# A minibinder for the sheet and loops of a DUF1488 protein

The surface to be covered is a patch of β-strands and loops, bordered by a helix, on a DUF1488 domain-containing protein from Betaproteobacteria. The binder is a helical miniprotein of 93 residues. Every structure and binding effect described here is computed, not measured.

Target sequence: MQIIFPKQSAIDPDTMGVAFPVEVDGVRRRVLISTEALEDHFGGDHNPDKKSVFEANRHIIEAKARQIIESGAQGDVLLRTAMF

Starting binder: MSKEEKKLLKKLKILLKNLDENGYDYLLIFGEEDLFEKLEKVIKKISKKVAKKLRKAYKKFRKNPDDEKSAEKYAKELKEILRETIKELEKKQ

The two are predicted to dock like this:
């Protein structure tokens, strides 16, 4: 299983969290990290710029997404506060 | 303006900001087909005229979806459609 994380990210207008892409064996999927997870685990509770909080911690967040994908998760990957 | 319309206005403005900052790359994150379907459903409720503009732009883009110039043109048209939708929604205040 080959997992690659492209560089793009954006605020998700539905959840206000951060969305970013992942490619799994050449197939693009979406990862969504909640505002709560960013606030609870990455110092986002004092920073209104959640995209900046995400980018500063991108490597940790991507590592979690990789673990979930390697465990067999399909479709969109939802990263909630309880997962950290 | 209703609470639901205020939420929608906020979402549309965030989407426009994302397109301004990321261009077509933003569409790659959310998938252009999924985004089109969600936006058409929402925009129809605000203005059928603007929803027709969205569908026409999307159909044109889908003729050559892997071409960068086609994708850039669609992103520009989508920004204009979002601005028009926001204006229509604000007129209902």

Each mutant is made from the best design so far and compared with it. Residues that are changed always belong to the binder.

## The binder's first three helices

The starting binder has no reliably modelled position on the target, so its residues cannot be assigned partners. The first mutant, Ile14→Tyr + Leu28→Tyr + Asp34→His, places an aromatic ring in each of helices 1, 2 and 3. Relative to the start, predicted binding deteriorates. The placement remains uncertain, and no single change can be blamed.

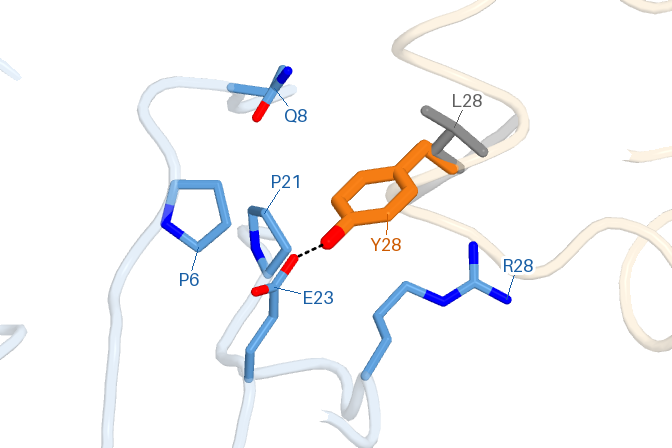
Leu28→Tyr near target Pro6, Gln8, Pro21, Glu23 and Arg28, with the old side chain gray, the new one orange and the target's residues blue. Throughout, dashed lines are the polar contacts of just the one model drawn; some don't hold up in repeat predictions, and the text doesn't count them.

Ile14→Tyr + Phe30→Asp enlarges a helix 1 side chain and trades a helix 2 ring for a negative charge. Should the binder carry this pair, its affinity is expected to fall. No dependable contacts emerge to explain why.

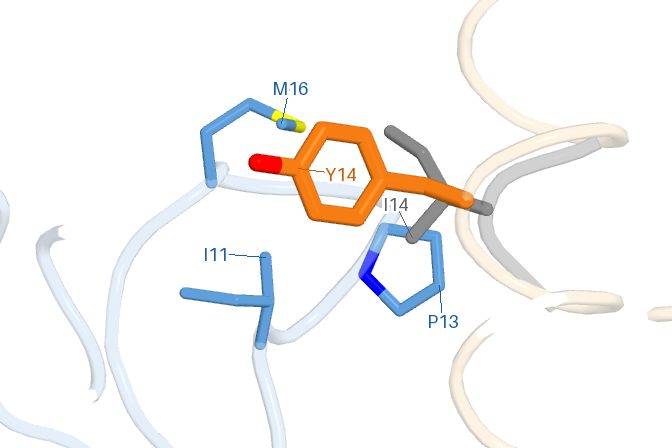
Ile14→Tyr with target Ile11, Pro13 and Met16.

Lys38→Gln replaces a positive charge in helix 3 with a neutral amide. In this model, it appears to leave the binder no better or worse at binding. The docking stays unresolved, and the lysine is kept.

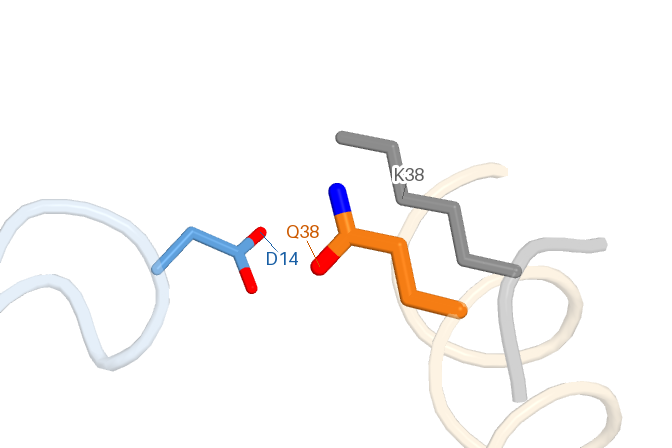
Lys38→Gln beside target Asp14.

Lys11→Leu + Asn22→Arg + Asp34→Gln moves a positive charge along helix 1 and removes a negative one from helix 3. Predicted binding weakens, again without a trustworthy structure to interpret.

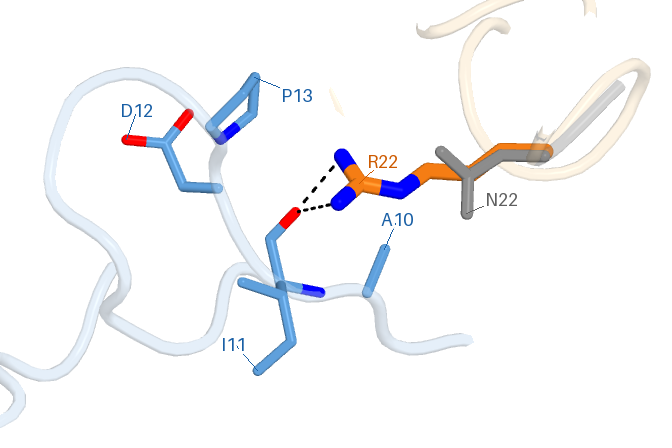
Asn22→Arg with target Ala10, Ile11, Asp12 and Pro13.

Phe30→Trp + Lys38→Arg supplies larger side chains of similar chemistry in helices 2 and 3. With both, affinity is expected to hold roughly steady. The binder still finds no definite position, and neither change is retained.

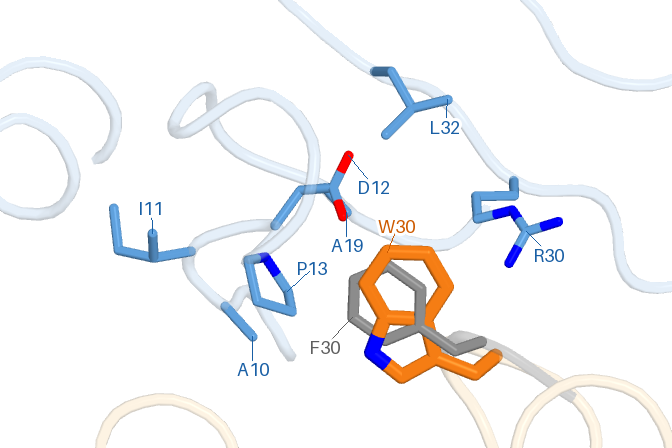
Phe30→Trp among target Ala10, Asp12, Pro13, Ala19 and Arg30.

Ile14→Ala + Tyr26→Lys + Phe30→Val shrinks one side chain in helix 1 and removes two rings from helix 2. The modelled binder appears worse at binding. Lost nonpolar surface may be responsible, but there are no reliable contacts to check.

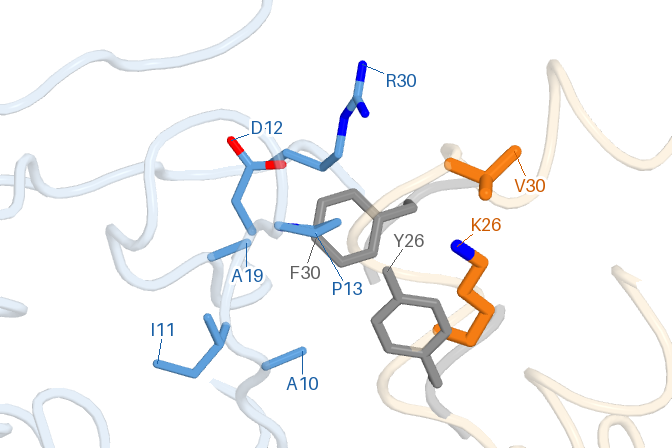
Phe30→Val + Tyr26→Lys near target Ala10, Ile11, Pro13, Ala19 and Arg30.

Asp25→Lys reverses a charge in helix 2. Predicted binding improves, and this becomes the best design so far. The binder now takes a definite position, with Lys25 just grazing target Gln8. So light a touch hardly explains the gain; removing the aspartate may matter as much as adding the lysine.

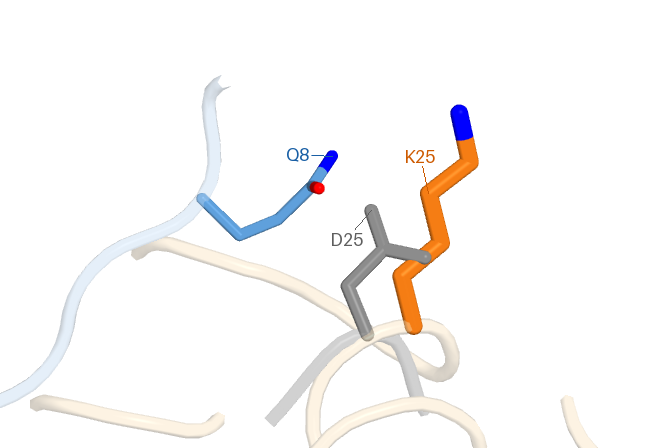
Asp25→Lys next to target Gln8.

## The strand around Ala10 and its neighbours

Asn18→Pro + Glu21→Arg alters helix 1. Asn18 rests on target Ala10 and hydrogen-bonds to the backbone of Ile11, while Glu21 forms a salt bridge with target Lys51. Should the binder carry both changes, its predicted affinity will fall steeply. The placement becomes uncertain again. Proline tends to disrupt helices and arginine would repel Lys51, so either could be responsible.

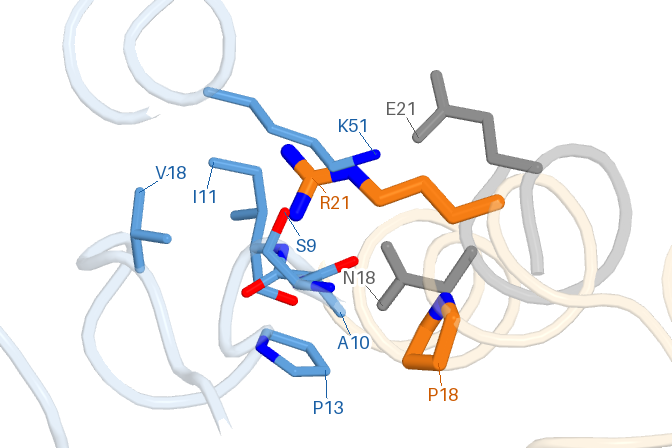
Asn18→Pro + Glu21→Arg with target Ser9, Ala10, Ile11 and Lys51.

Next comes Ile29→Val + Lys38→Gln. In helix 2, Ile29 lies against target Gln8, Pro21 and Arg28; in helix 3, Lys38 only brushes target Asp14. In this model, the pair leaves the binder far better at binding, and both changes are carried forward.

Val29 now meets target Pro6, Gln8 and Pro21, Gln38 settles on Pro13, and binder Asn22 gains contact with Gln8. The smaller valine may let the helices seat more closely. Lys38→Gln alone made little difference earlier, but that was in a binder without a settled position, so the credit cannot be divided.

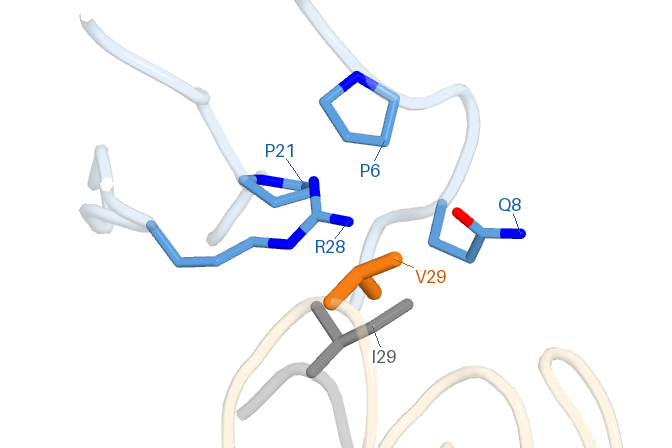
Ile29→Val with target Pro6, Gln8, Pro21 and Arg28.

## Helix 1 and the region from Pro13 to Met16

Lys11→His + Glu21→Leu changes two charged residues. Lys11 lies on target Pro13 and pairs with Asp14, and Glu21 pairs with target Lys51. Relative to the best design so far, predicted binding deteriorates sharply, and no reliable docking remains. Neither replacement offers a comparable charge, so the lost salt bridges are a likely cause.

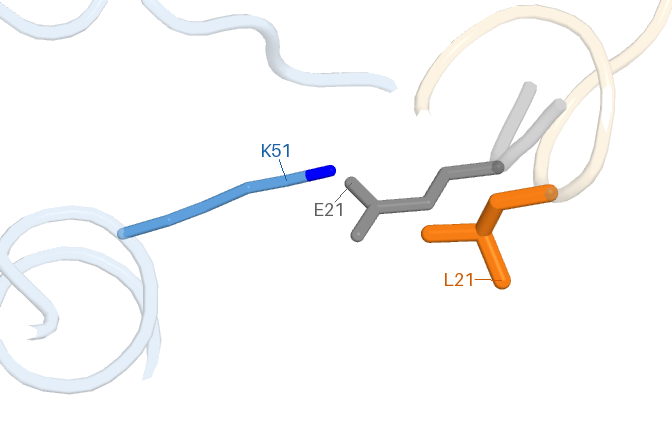
Glu21→Leu opposite target Lys51.

Ile14→Thr puts a smaller, more polar residue where isoleucine contacts target Ile11, Pro13 and Met16. With this change, affinity is expected to fall substantially. Thr14 keeps Ile11 and Pro13 but no longer reaches Met16. Binder Val29 also loses target Pro6, and Gln38 loses Pro13, suggesting that in this setting the smaller residue shifts the wider interface.

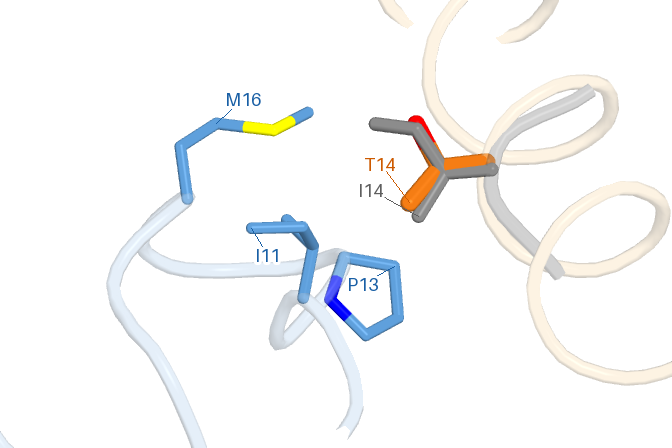
Ile14→Thr with target Ile11, Pro13 and Met16.

Lys10→Arg + Ile14→Thr + Leu28→Gly involves two helix 1 residues that touch target Met16, and a helix 2 residue whose backbone hydrogen-bonds to target Arg28. The modelled binder appears much worse at binding, and its position is undefined. The threonine was already costly alone, so the other changes cannot be judged here.

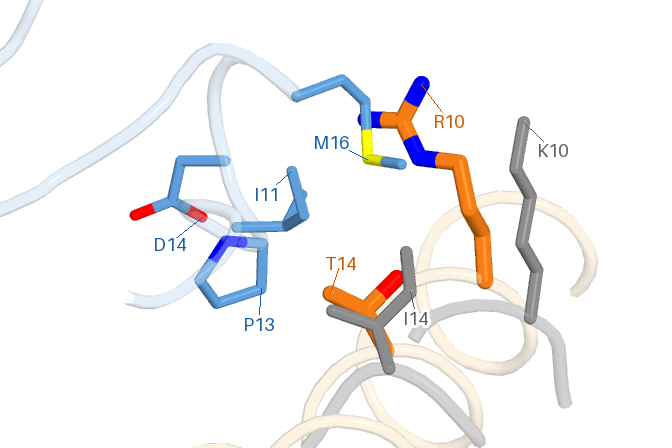
Ile14→Thr + Lys10→Arg near target Ile11, Pro13, Asp14 and Met16.

In Lys11→Ile + Asn22→Gln, the lysine is the partner of target Pro13 and Asp14, while the asparagine touches target Gln8 and hydrogen-bonds to the Ser9 backbone. Predicted binding drops markedly, with no dependable placement. Isoleucine cannot form the salt bridge, and glutamine's extra methylene may misplace the amide.

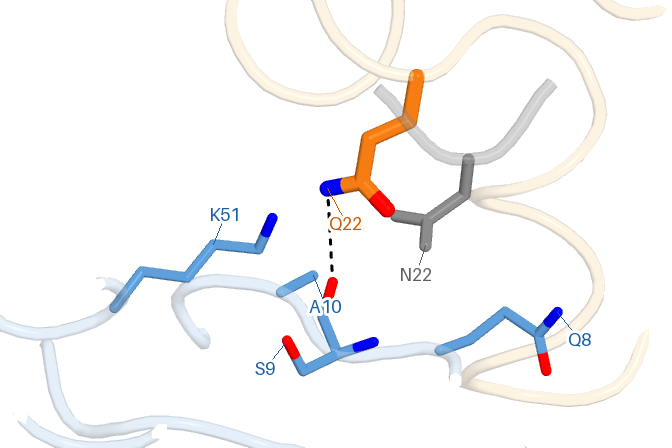
Asn22→Gln with target Gln8, Ser9, Ala10 and Lys51.

Lys10→Tyr + Glu21→Gln replaces the lysine lying on target Met16 and the glutamate paired with target Lys51. Should the binder carry these, its predicted affinity will be far lower. The docking is again unresolved. Glutamine keeps glutamate's shape without its charge, which points to the salt bridge, although the bulky tyrosine may contribute.

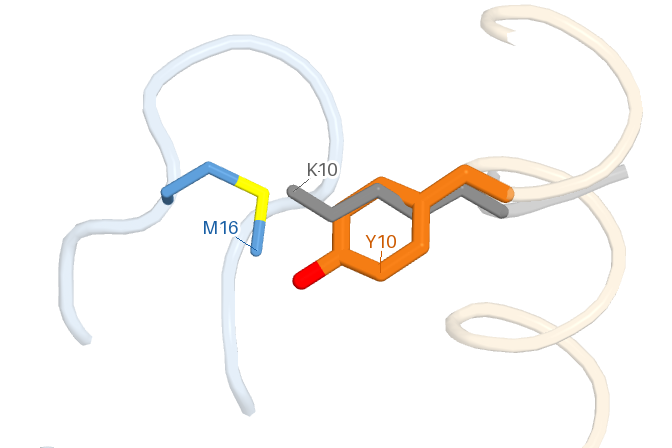
Lys10→Tyr beside target Met16.

## Contacts with Arg28, Lys51 and the Gln8 loop

Leu28→Gly, now alone, removes the side chain from the residue whose backbone bonds to target Arg28. In this model, the binder appears far worse at binding and loses its defined position. Glycine can make the same backbone bond, so the likelier cause is a more flexible or less well packed helix 2.

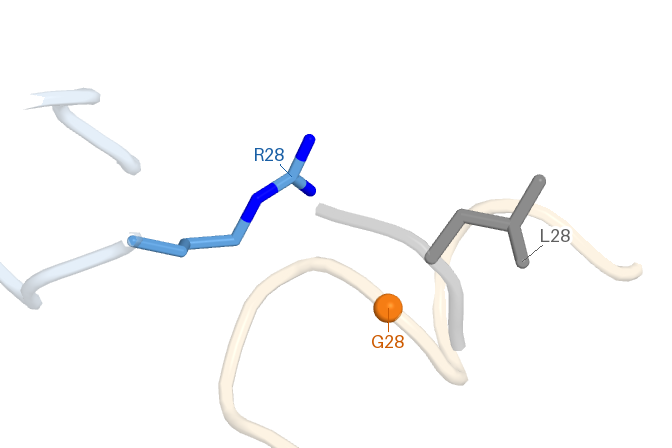
Leu28→Gly next to target Arg28.

Lys10→Arg + Leu28→Gly + Glu77→Asp combines changes facing target Met16 and Arg28 with one in helix 5, where Glu77 has no lasting target contact. Predicted binding deteriorates greatly, and the placement is uncertain. The glycine could account for this, and the other changes evidently do not rescue it.

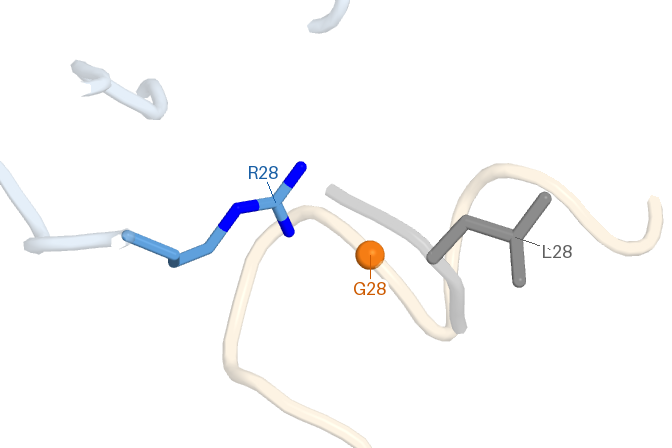
Leu28→Gly, one of this mutant's changes, with target Arg28.

Asn18→Ser + Glu21→Asp shortens the residue bonded to the backbone of target Ile11 and the one paired with target Lys51. With both shortened, affinity is expected to fall steeply. No reliable complex is found. Polarity and charge are preserved, which suggests that reach matters at one or both positions.

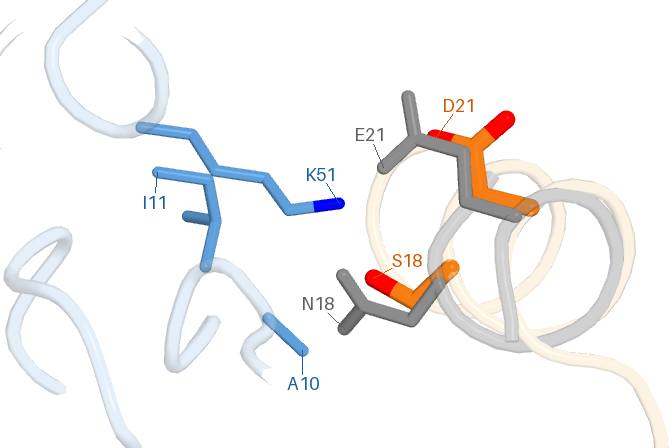
Asn18→Ser + Glu21→Asp with target Ala10, Ile11 and Lys51.

Lys10→Arg + Asn22→Leu + Leu28→Gly alters the partners of target Met16, of Gln8 and Ser9, and of Arg28, respectively. The modelled binder appears much worse at binding, although it stays docked.

Arg10 makes no lasting contact, and Leu22 touches Gln8 but cannot bond to Ser9. Gly28 keeps its backbone bond, so that bond alone is apparently insufficient. Along helix 2, Lys25 settles on target Gln8, Val29 gains Ala19 but loses Pro6, and Phe30 leaves Ser9 and Ala10.

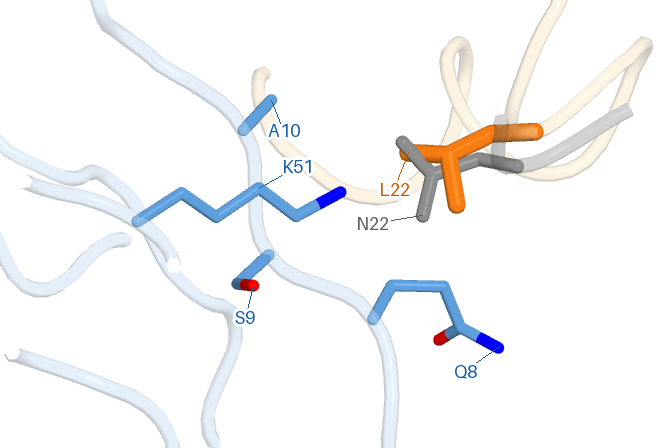
Asn22→Leu with target Gln8, Ser9, Ala10 and Lys51.

Ile14→Thr + Leu15→His + Phe30→Met changes three nonpolar residues. Ile14 contacts target Ile11, Pro13 and Met16, and its helix 1 neighbour Leu15 touches Pro13. Phe30 spreads over target Ser9, Ala10, Ala19, Phe20 and Pro21. Relative to the best design so far, predicted binding improves, and all three are kept.

Thr14 retains Ile11 and Pro13, His15 stays on Pro13, and Met30 only skims target Asp12, Pro13, Ala19, Arg28 and Arg30. Binder Leu28 gains target Pro6 and Pro21, and Lys25 rests against Gln8. Meanwhile Asn22 slips off Gln8, Val29 off Pro6, and Gln38 off Pro13. Replacing the rigid ring may let helix 2 reseat, but the effects are not separable. Because Ile14→Thr was harmful alone, its effect is either altered or outweighed by its companions.

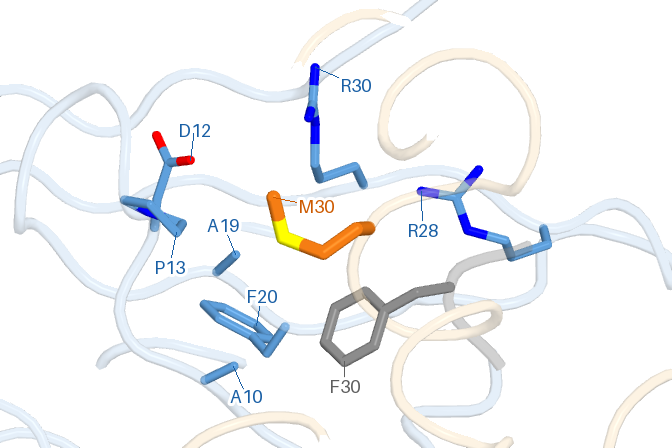
Phe30→Met among target Asp12, Pro13, Ala19, Arg28 and Arg30.

## What this target asks of a binder

The best design overall carries Ile14→Thr + Leu15→His + Asp25→Lys + Ile29→Val + Phe30→Met + Lys38→Gln. It is predicted to bind far better than the start, through a well-defined interface.

Final binder: MSKEEKKLLKKLKTHLKNLDENGYKYLLVMGEEDLFEQLEKVIKKISKKVAKKLRKAYKKFRKNPDDEKSAEKYAKELKEILRETIKELEKKQ

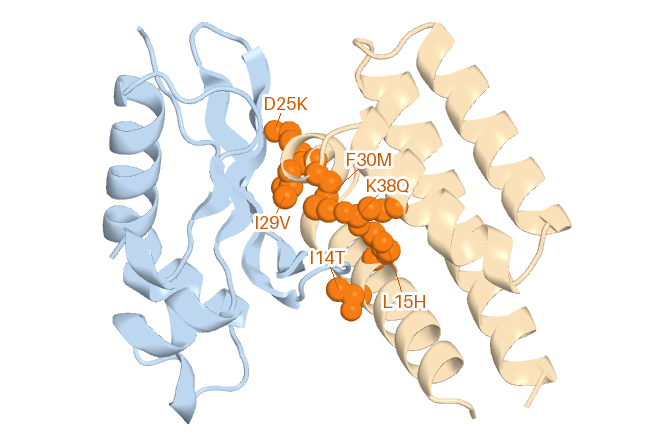
The final complex, with the target pale blue, the binder pale orange and side chains that differ from the start as orange spheres.

In helix 1, the predictions favor Lys11 and Glu21 for salt bridges to target Asp14 and Lys51, and short amides at Asn18 and Asn22 for the backbone of target Ile11 and Ser9. Lys10 covers target Met16. These positions were only changed in combinations, so their individual weights are uncertain. Thr14 and His15 lie on target Pro13, with threonine favored only alongside His15 and Met30.

In helix 2, the predictions favor lysine over aspartate at position 25, by target Gln8. Moderately sized nonpolar residues follow: Leu28 against target Pro6, Pro21 and Arg28, Val29 against Gln8, Ser9 and Ala19, and a flexible Met30. Tyr26 covers target Ala10.

In helix 3, Gln38 hydrogen-bonds to target Asp12 and Asp14. Asp34 forms a salt bridge with target Arg30, though it also lies near the like charge of Asp76.

The predictions argue against glycine at position 28, threonine at 14 on its own, and combinations that remove the charges at 11 and 21 or alter the reach of the polar side chains at 18, 21 and 22.